# Editing a minibinder against a VOC family protein

The starting design is an 81-residue minibinder that rests its fourth and fifth helices against a VOC family protein from Streptosporangiaceae.

Target sequence: MTLGITHLVHANVVCADFDRSFDFYTRVLGARLIGRVFEFDAAADFQAILDVTGSVRCKAALLTWSDDDAATYLDLLCFADERGEPVPRTAKQPGLARLGLRVRDMTATLARIREHDVPVVAGPVTLTPMPGRHRHVLTIRDPDGTMLNLMEFPELGSGRG

Starting binder sequence: DDDDLFDEFGVNEDDFPPKDREIAREILRGLRDRFSPERLKNRLSDYDEDDLFQAFARKFGFNNTIREIRVLDKVLDELER

Backbone model:
Amino acid sequence: MTLGITHLVHANVVCADFDRSFDFYTRVLGARLIGRVFEFDAAADFQAILDVTGSVRCKAALLTWSDDDAATYLDLLCFADERGEPVPRTAKQPGLARLGLRVRDMTATLARIREHDVPVVAGPVTLTPMPGRHRHVLTIRDPDGTMLNLMEFPELGSGRG
Amino acid sequence: DDDDLFDEFGVNEDDFPPKDREIAREILRGLRDRFSPERLKNRLSDYDEDDLFQAFARKFGFNNTIREIRVLDKVLDELER
Repeated sequence: MTLGITHLVHANVVCADFDRSFDFYTRVLGARLIGRVFEFDAAADFQAILDVTGSVRCKAALLTWSDDDAATYLDLLCFADERGEPVPRTAKQPGLARLGLRVRDMTATLARIREHDVPVVAGPVTLTPMPGRHRHVLTIRDPDGTMLNLMEFPELGSGRG
Repeated sequence: DDDDLFDEFGVNEDDFPPKDREIAREILRGLRDRFSPERLKNRLSDYDEDDLFQAFARKFGFNNTIREIRVLDKVLDELER
């Protein structure tokens, strides 16, 4: 018997400018808001869980690309009293490096990335991790520098018909 | 006590699929611990949702599933009507 971990509930991304990042994830990347945007002052329990102190005004959006209620979702969080500049991470820097997002069609993805003037960090590159298995991968960053791998799995098809 | 939670808040239990009703009941229970139903309805019309989110976080924590988040959103909608 282990700790009883069953799944990843969400990944949390902290942003410096909520409206900018919300627009990026929803309008550009096509994420959908689960419920509503919440603005709140973090209670002591929330502060203790995050190991932070002081008054903590938060704004949060829970975002999904899935119709599955059990899917991992993105928790976009902004601390209103922390307006510092983002510090982009590099691929070799220890810690959480990047998020992988599956896309249906890399050609369409590139067109949308160019339409919205999203800088491409790298790719697209086709990787072949094993015979008959291909990955078309593009690397971008969100507005605060969070690295995102946009990945097409051509052998699995669209999934959505 | 908790059998009357939906009535206390003026929320129609039939507006929720049976699978979601226990989640909705737990949310209403958390809100009742913070506010009277009448006080809560009066506040929902004119303020940020800080107190509602705090009540939700206290009862459910911040690691809710998509289903629980959607049920919360629906409960808030019903309270705002």

Helix 4 lies against the target's aromatic Phe38, Phe40 and Phe46. Helix 5 covers target Ile34 and Tyr73 and pairs several acidic side chains with target Arg36. Every structure and binding outcome here comes from computational prediction, not measurement. Each mutant is compared with the parent sequence, meaning the best design so far.

## 1. Arginine 58 to tyrosine

Changing binder arginine 58 to tyrosine raises predicted affinity sharply. The arginine has no stable partner, whereas the tyrosine settles among target Phe38, Phe40, Phe46 and Ala60 and hydrogen-bonds to target Asp75, and the binder shifts position. A ring tipped with a hydroxyl seems well suited to a greasy pocket containing an acid. This mutant becomes the parent sequence.

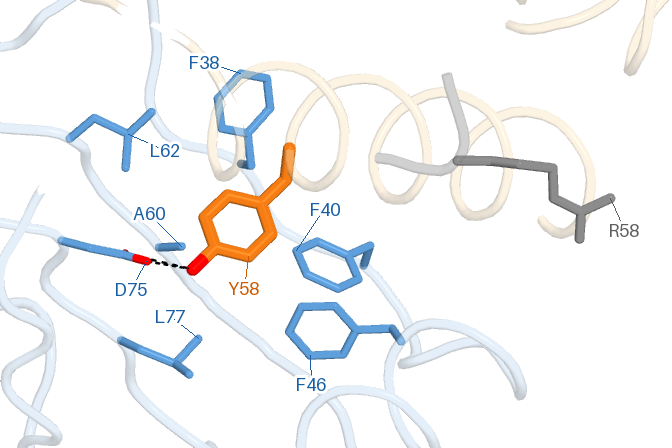
Arginine 58 (gray, overlaid on the new pose) to tyrosine (orange), with target residues in blue, including Phe38, Phe40, Phe46 and Asp75. In every panel, a dashed line is a polar contact in that particular model; the text follows the consensus of the predictions, so the two can differ.

## 2. Alanine 55 to glycine

With alanine 55 changed to glycine, the binder ranks about the same, and the edit is not kept. Losing the methyl group loosens contact with target Phe40, while binder Gln54 gains a hydrogen bond to the backbone of target Glu39, possibly in compensation.

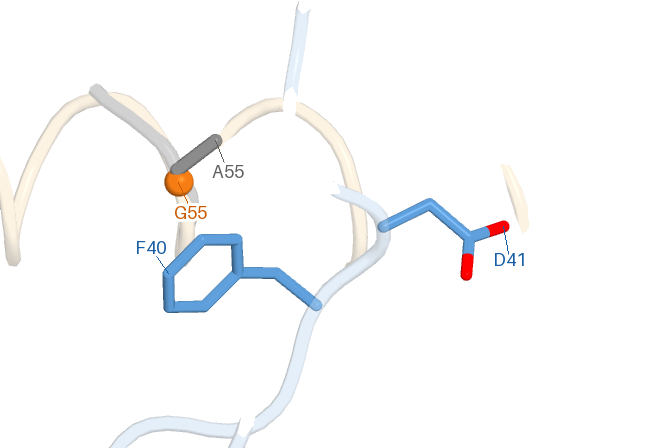
Alanine 55 to glycine, beside target Phe40 and Asp41.

## 3. Glutamine 54 to leucine

The glutamine 54 to leucine mutant ranks far worse. Glutamine only grazes the target from Val37 to Phe40, but leucine makes no lasting contact at all. Binder Ala55 also leaves target Phe40, and binder Asp51 loses its salt bridge to target Arg57, suggesting that the disturbance spreads along the helix.

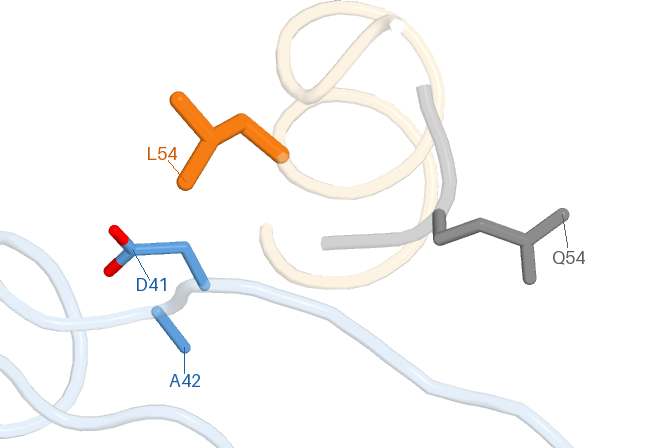
Glutamine 54 to leucine, overlaid on the new pose, with target Asp41 and Ala42.

## 4. Aspartate 51 to serine

Editing aspartate 51 to serine improves the modelled interface. The aspartate forms a salt bridge with target Arg57 but sits near the like charge of target Asp41. Serine gives up the bridge and hydrogen-bonds to the backbone of Asp41. That bond and the relief from repulsion probably outweigh the loss. Ser51 joins Tyr58 in the parent sequence.

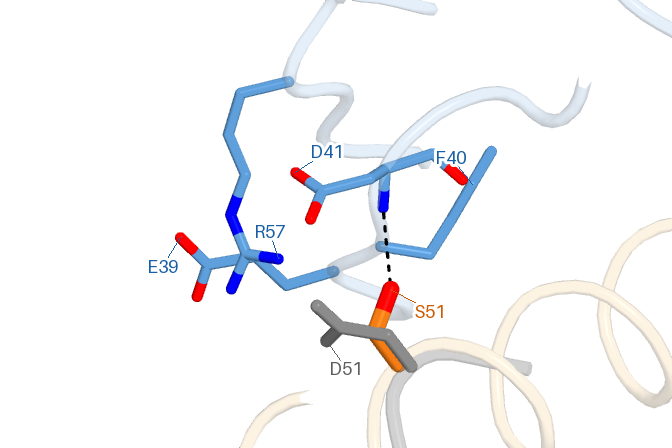
Aspartate 51 to serine, with target Glu39, Phe40, Asp41 and Arg57.

## 5. Glutamine 54 to isoleucine

On changing glutamine 54 to isoleucine, predicted affinity falls steeply. In this parent sequence, glutamine hydrogen-bonds to the backbone of target Glu39. Isoleucine touches target Phe38 and Phe40 instead, and binder Tyr47 loses its hold on target Arg57. Hydrophobic contact apparently cannot replace a bond to the strand's backbone.

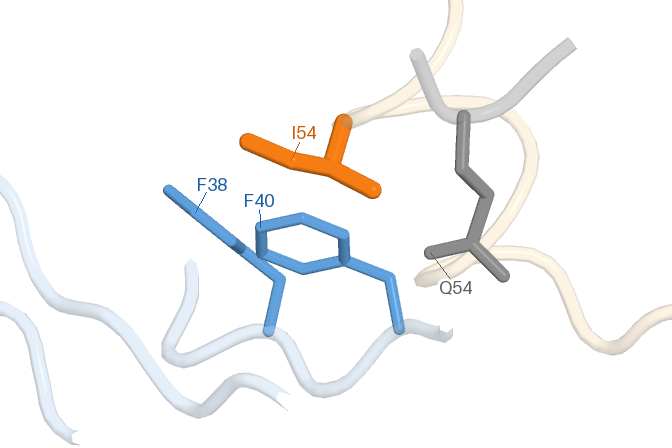
Glutamine 54 to isoleucine, overlaid on the new pose, with target Phe38 and Phe40.

## 6. Arginine 39 to glutamate, glutamine 54 to methionine

The binder carrying arginine 39 to glutamate and glutamine 54 to methionine ranks far worse. Its position 39 has no stable target contact in either form. Methionine, like isoleucine, trades the bond to target Glu39 for contact with target Phe38 and Phe40. That resemblance points to position 54, although the charge reversal may contribute.

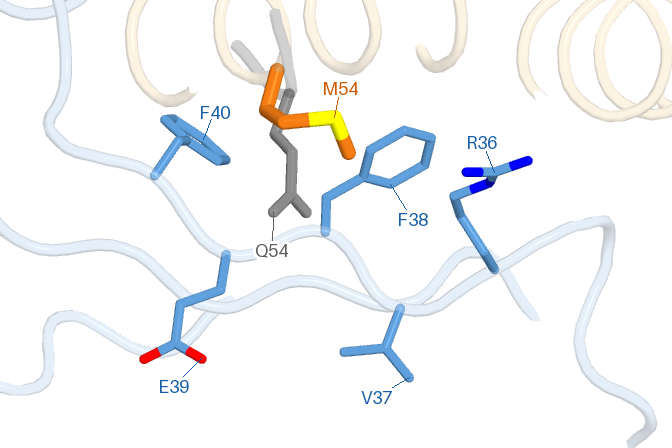
Glutamine 54 to methionine, alongside target Arg36 through Phe40.

## 7. Phenylalanine 62 to threonine

Changing phenylalanine 62 to threonine leaves predicted affinity essentially level, and the parent sequence stands. The ring's packing against target His10 and Phe46 disappears, but hydrogen bonds from the binder backbone to target His10 and Tyr73 survive. The backbone seems to matter more here than the ring.

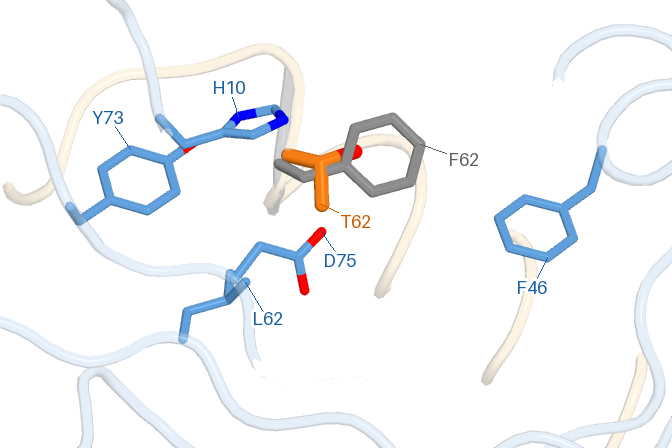
Phenylalanine 62 to threonine, near target His10, Phe46 and Tyr73.

## 8. Glutamine 54 to isoleucine, isoleucine 66 to proline

Combining glutamine 54 to isoleucine with isoleucine 66 to proline gives a mutant that ranks far worse. In the parent sequence, Gln54 bonds to target Glu39, while Ile66 nestles among target Ile34, Thr64, Asp69, Ala71 and Tyr73. The mutant cannot be placed reliably, so its contacts are unknown. The edit at 54 is already costly alone, leaving proline's share unclear.

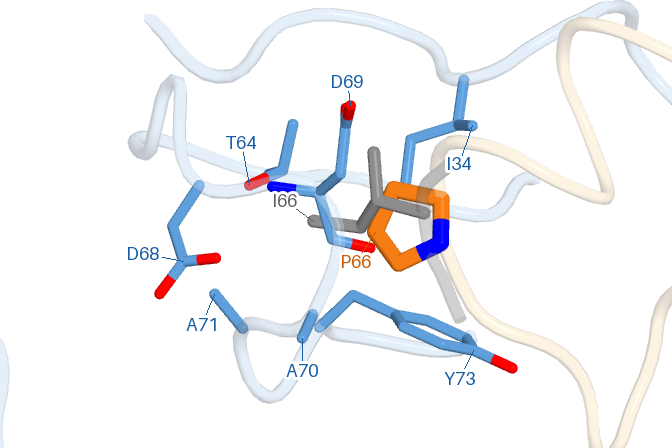
Isoleucine 66 to proline, with target Ile34, Thr64, Asp69 and Tyr73.

## 9. Alanine 55 to threonine

After the edit of alanine 55 to threonine, the modelled interface deteriorates markedly. Alanine rests on target Phe40, but threonine finds no stable contact. The binder shifts, separating its Tyr47 from target Arg57 and breaking the bond from its Ser51 to target Asp41. Since glycine is tolerated, the branched side chain is probably too bulky.

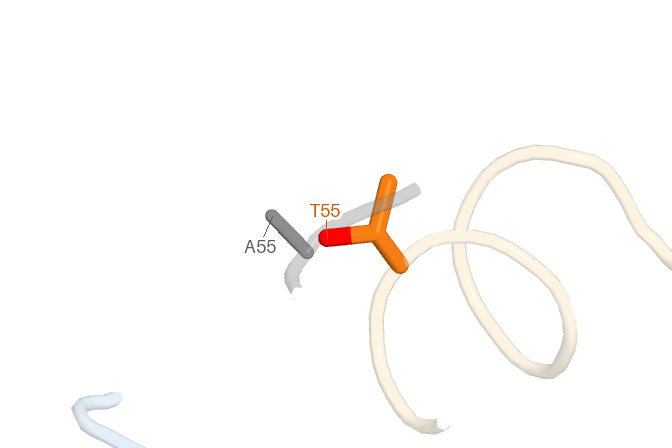
Alanine 55 to threonine, overlaid on the new pose, with no target residue near enough to draw.

## 10. Aspartate 15 to alanine, isoleucine 66 to proline

With aspartate 15 to alanine and isoleucine 66 to proline, predicted affinity falls. Binder position 15 engages the target in neither form. Proline still touches target Ile34, Asp69 and Tyr73, but loses Thr64, Ala71 and the backbone-to-backbone hydrogen bond with Asp69. Its lack of an amide hydrogen is a plausible cause, though the edits are not separated.

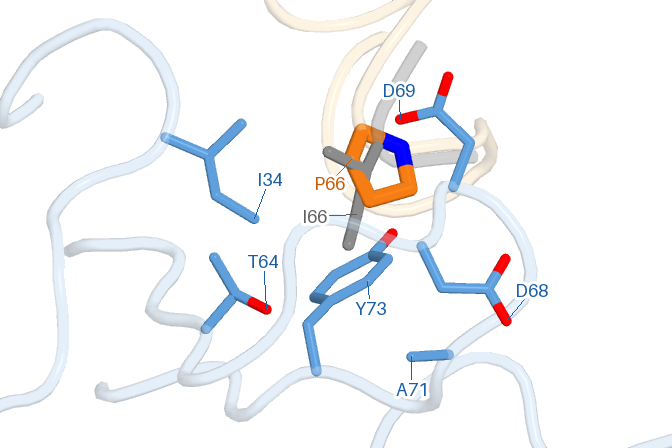
Isoleucine 66 to proline, with target Ile34, Thr64, Asp69, Ala71 and Tyr73.

## 11. Alanine 57 to serine, phenylalanine 62 to threonine

Pairing alanine 57 to serine with phenylalanine 62 to threonine leaves the ranking about unchanged, so this mutant is set aside. Serine touches target Phe38 just as alanine does. Threonine preserves the backbone bonds and exchanges packing on target His10 and Phe46 for contact with target Leu62.

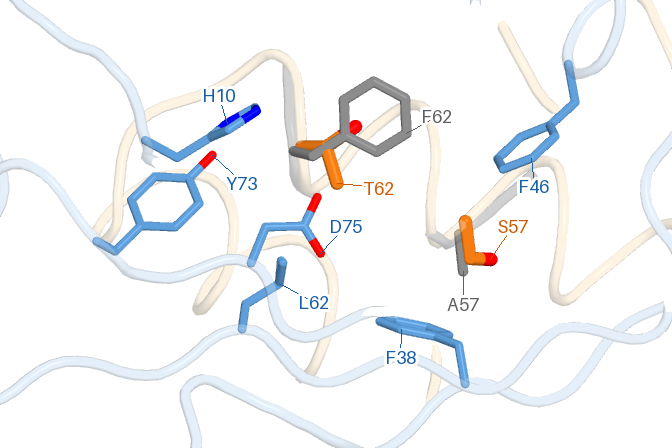
Alanine 57 to serine and phenylalanine 62 to threonine, with target His10, Phe38, Leu62 and Tyr73.

## 12. Tyrosine 58 to leucine

The tyrosine 58 to leucine mutant ranks far worse. Of the pocket that tyrosine fills, leucine reaches only target Phe46, and it cannot hydrogen-bond to target Asp75. Binder Ala57 and Phe62 also lose target Phe38 and His10, respectively. Hydrophobicity alone appears insufficient without tyrosine's reach or hydroxyl.

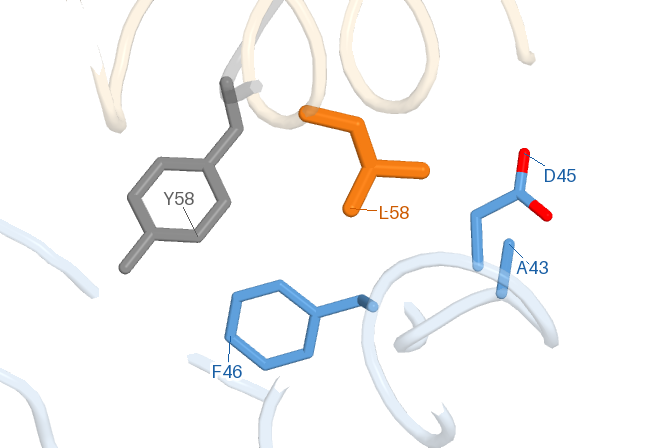
Tyrosine 58 to leucine, overlaid on the new pose, with target Ala43, Asp45 and Phe46.

## 13. Glutamate 49 to leucine

Changing glutamate 49 to leucine makes predicted affinity fall sharply. Glutamate has no persistent target contact in the parent sequence, and leucine merely brushes target Arg36. Yet the binder moves, and its Tyr47 and Ser51 lose their bonds to target Arg57 and Asp41. The local contacts do not explain why it moves.

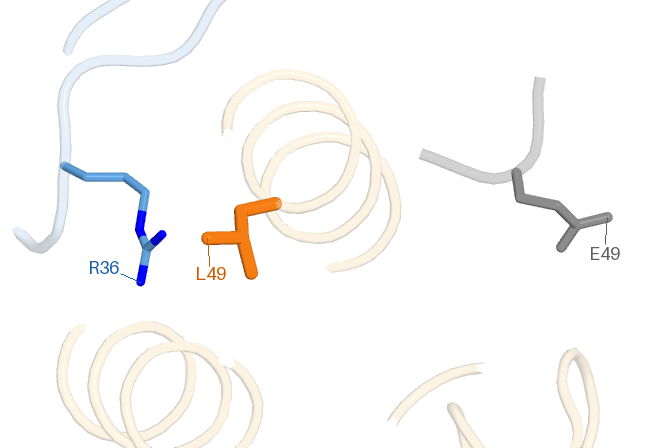
Glutamate 49 to leucine, overlaid on the new pose, with target Arg36.

## 14. Tyrosine 47 to valine, glutamine 54 to aspartate

When tyrosine 47 to valine accompanies glutamine 54 to aspartate, the modelled interface deteriorates greatly. Valine loses tyrosine's hydrogen bonds to target Asp41 and Arg57. Aspartate touches target Phe38 and still bonds to the backbone of target Glu39, but brings negative charge to an acidic strand. Either edit, or both, could be responsible.

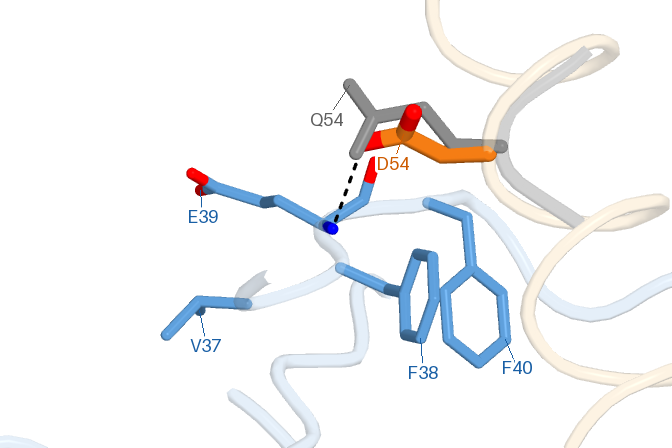
Glutamine 54 to aspartate, alongside target Val37 through Phe40.

## 15. Phenylalanine 62 to threonine, leucine 72 to glutamine

With phenylalanine 62 to threonine and leucine 72 to glutamine, predicted affinity rises, and both edits enter the parent sequence. Threonine again sheds the ring's packing and keeps the backbone bonds to target His10 and Tyr73. Because it is neutral alone, binder Gln72 seems to make the difference, by itself or together with threonine. Neither residue at 72 makes a lasting target contact, so the contacts leave the gain unexplained.

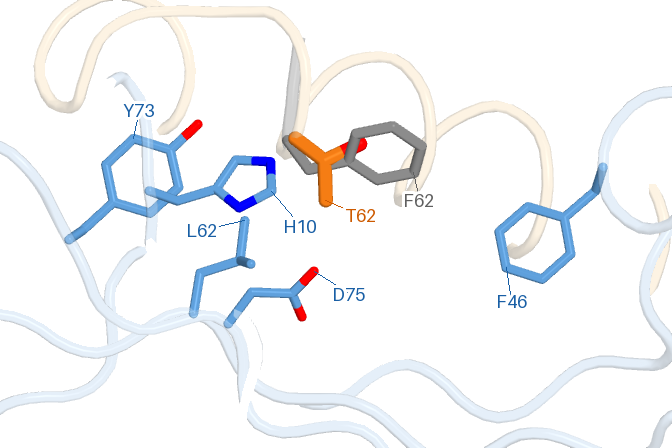
Phenylalanine 62 to threonine, with target His10, Phe46, Leu62 and Tyr73.

## 16. Alanine 55 to glycine, isoleucine 66 to proline

The mutant combining alanine 55 to glycine and isoleucine 66 to proline ranks worse. Glycine retains only a faint contact with target Phe40, and proline again forfeits the backbone bond to target Asp69 and contact with target Thr64 and Ala71. Glycine's neutrality in an earlier parent sequence makes proline the likelier cause.

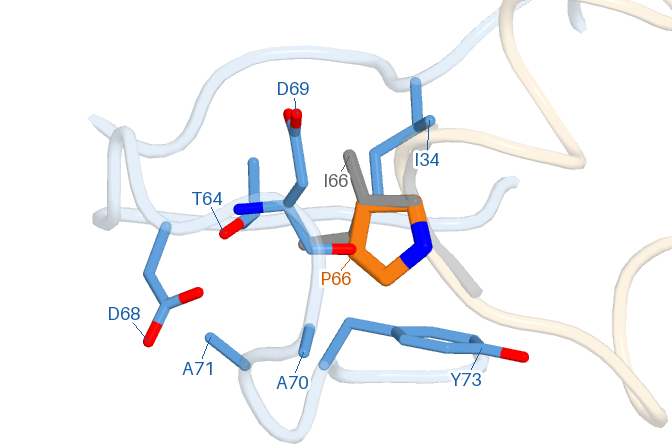
Isoleucine 66 to proline, with target Ile34, Asp69, Ala70 and Tyr73.

## The final design and what the target wants

Mutant 15 is the best overall, ranking far better than the start with a confidently predicted interface. It carries arginine 58 to tyrosine, aspartate 51 to serine, phenylalanine 62 to threonine and leucine 72 to glutamine.

Final binder sequence: DDDDLFDEFGVNEDDFPPKDREIAREILRGLRDRFSPERLKNRLSDYDEDSLFQAFAYKFGTNNTIREIRVQDKVLDELER

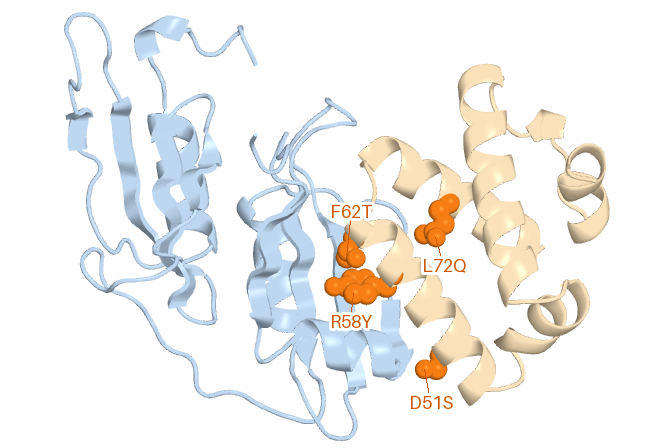
The final complex, with the target pale blue, the binder pale orange and the changed side chains as orange spheres.

Above all, the predictions favor tyrosine at binder position 58, filling the target's phenylalanine pocket and bonding to its Asp75. Along the target strand from Glu39 to Asp41, they favor uncharged hydrogen-bonding partners, Ser51 and Gln54, with a very small residue at binder position 55. Binder position 62 bonds through its backbone and needs no ring, and threonine there does best alongside Gln72.

The favored design also keeps Tyr47 against target Arg57, hydrophobic Ile66 and Ile69 against target Ile34 and Tyr73, and acidic Asp73 and Glu80 beside target Arg36, although no mutant tests these individually.

In the binder, the predictions argue against aspartate at 51, hydrophobic residues at 54, extra bulk at 55, leucine at 49 or 58 and, probably, proline at 66.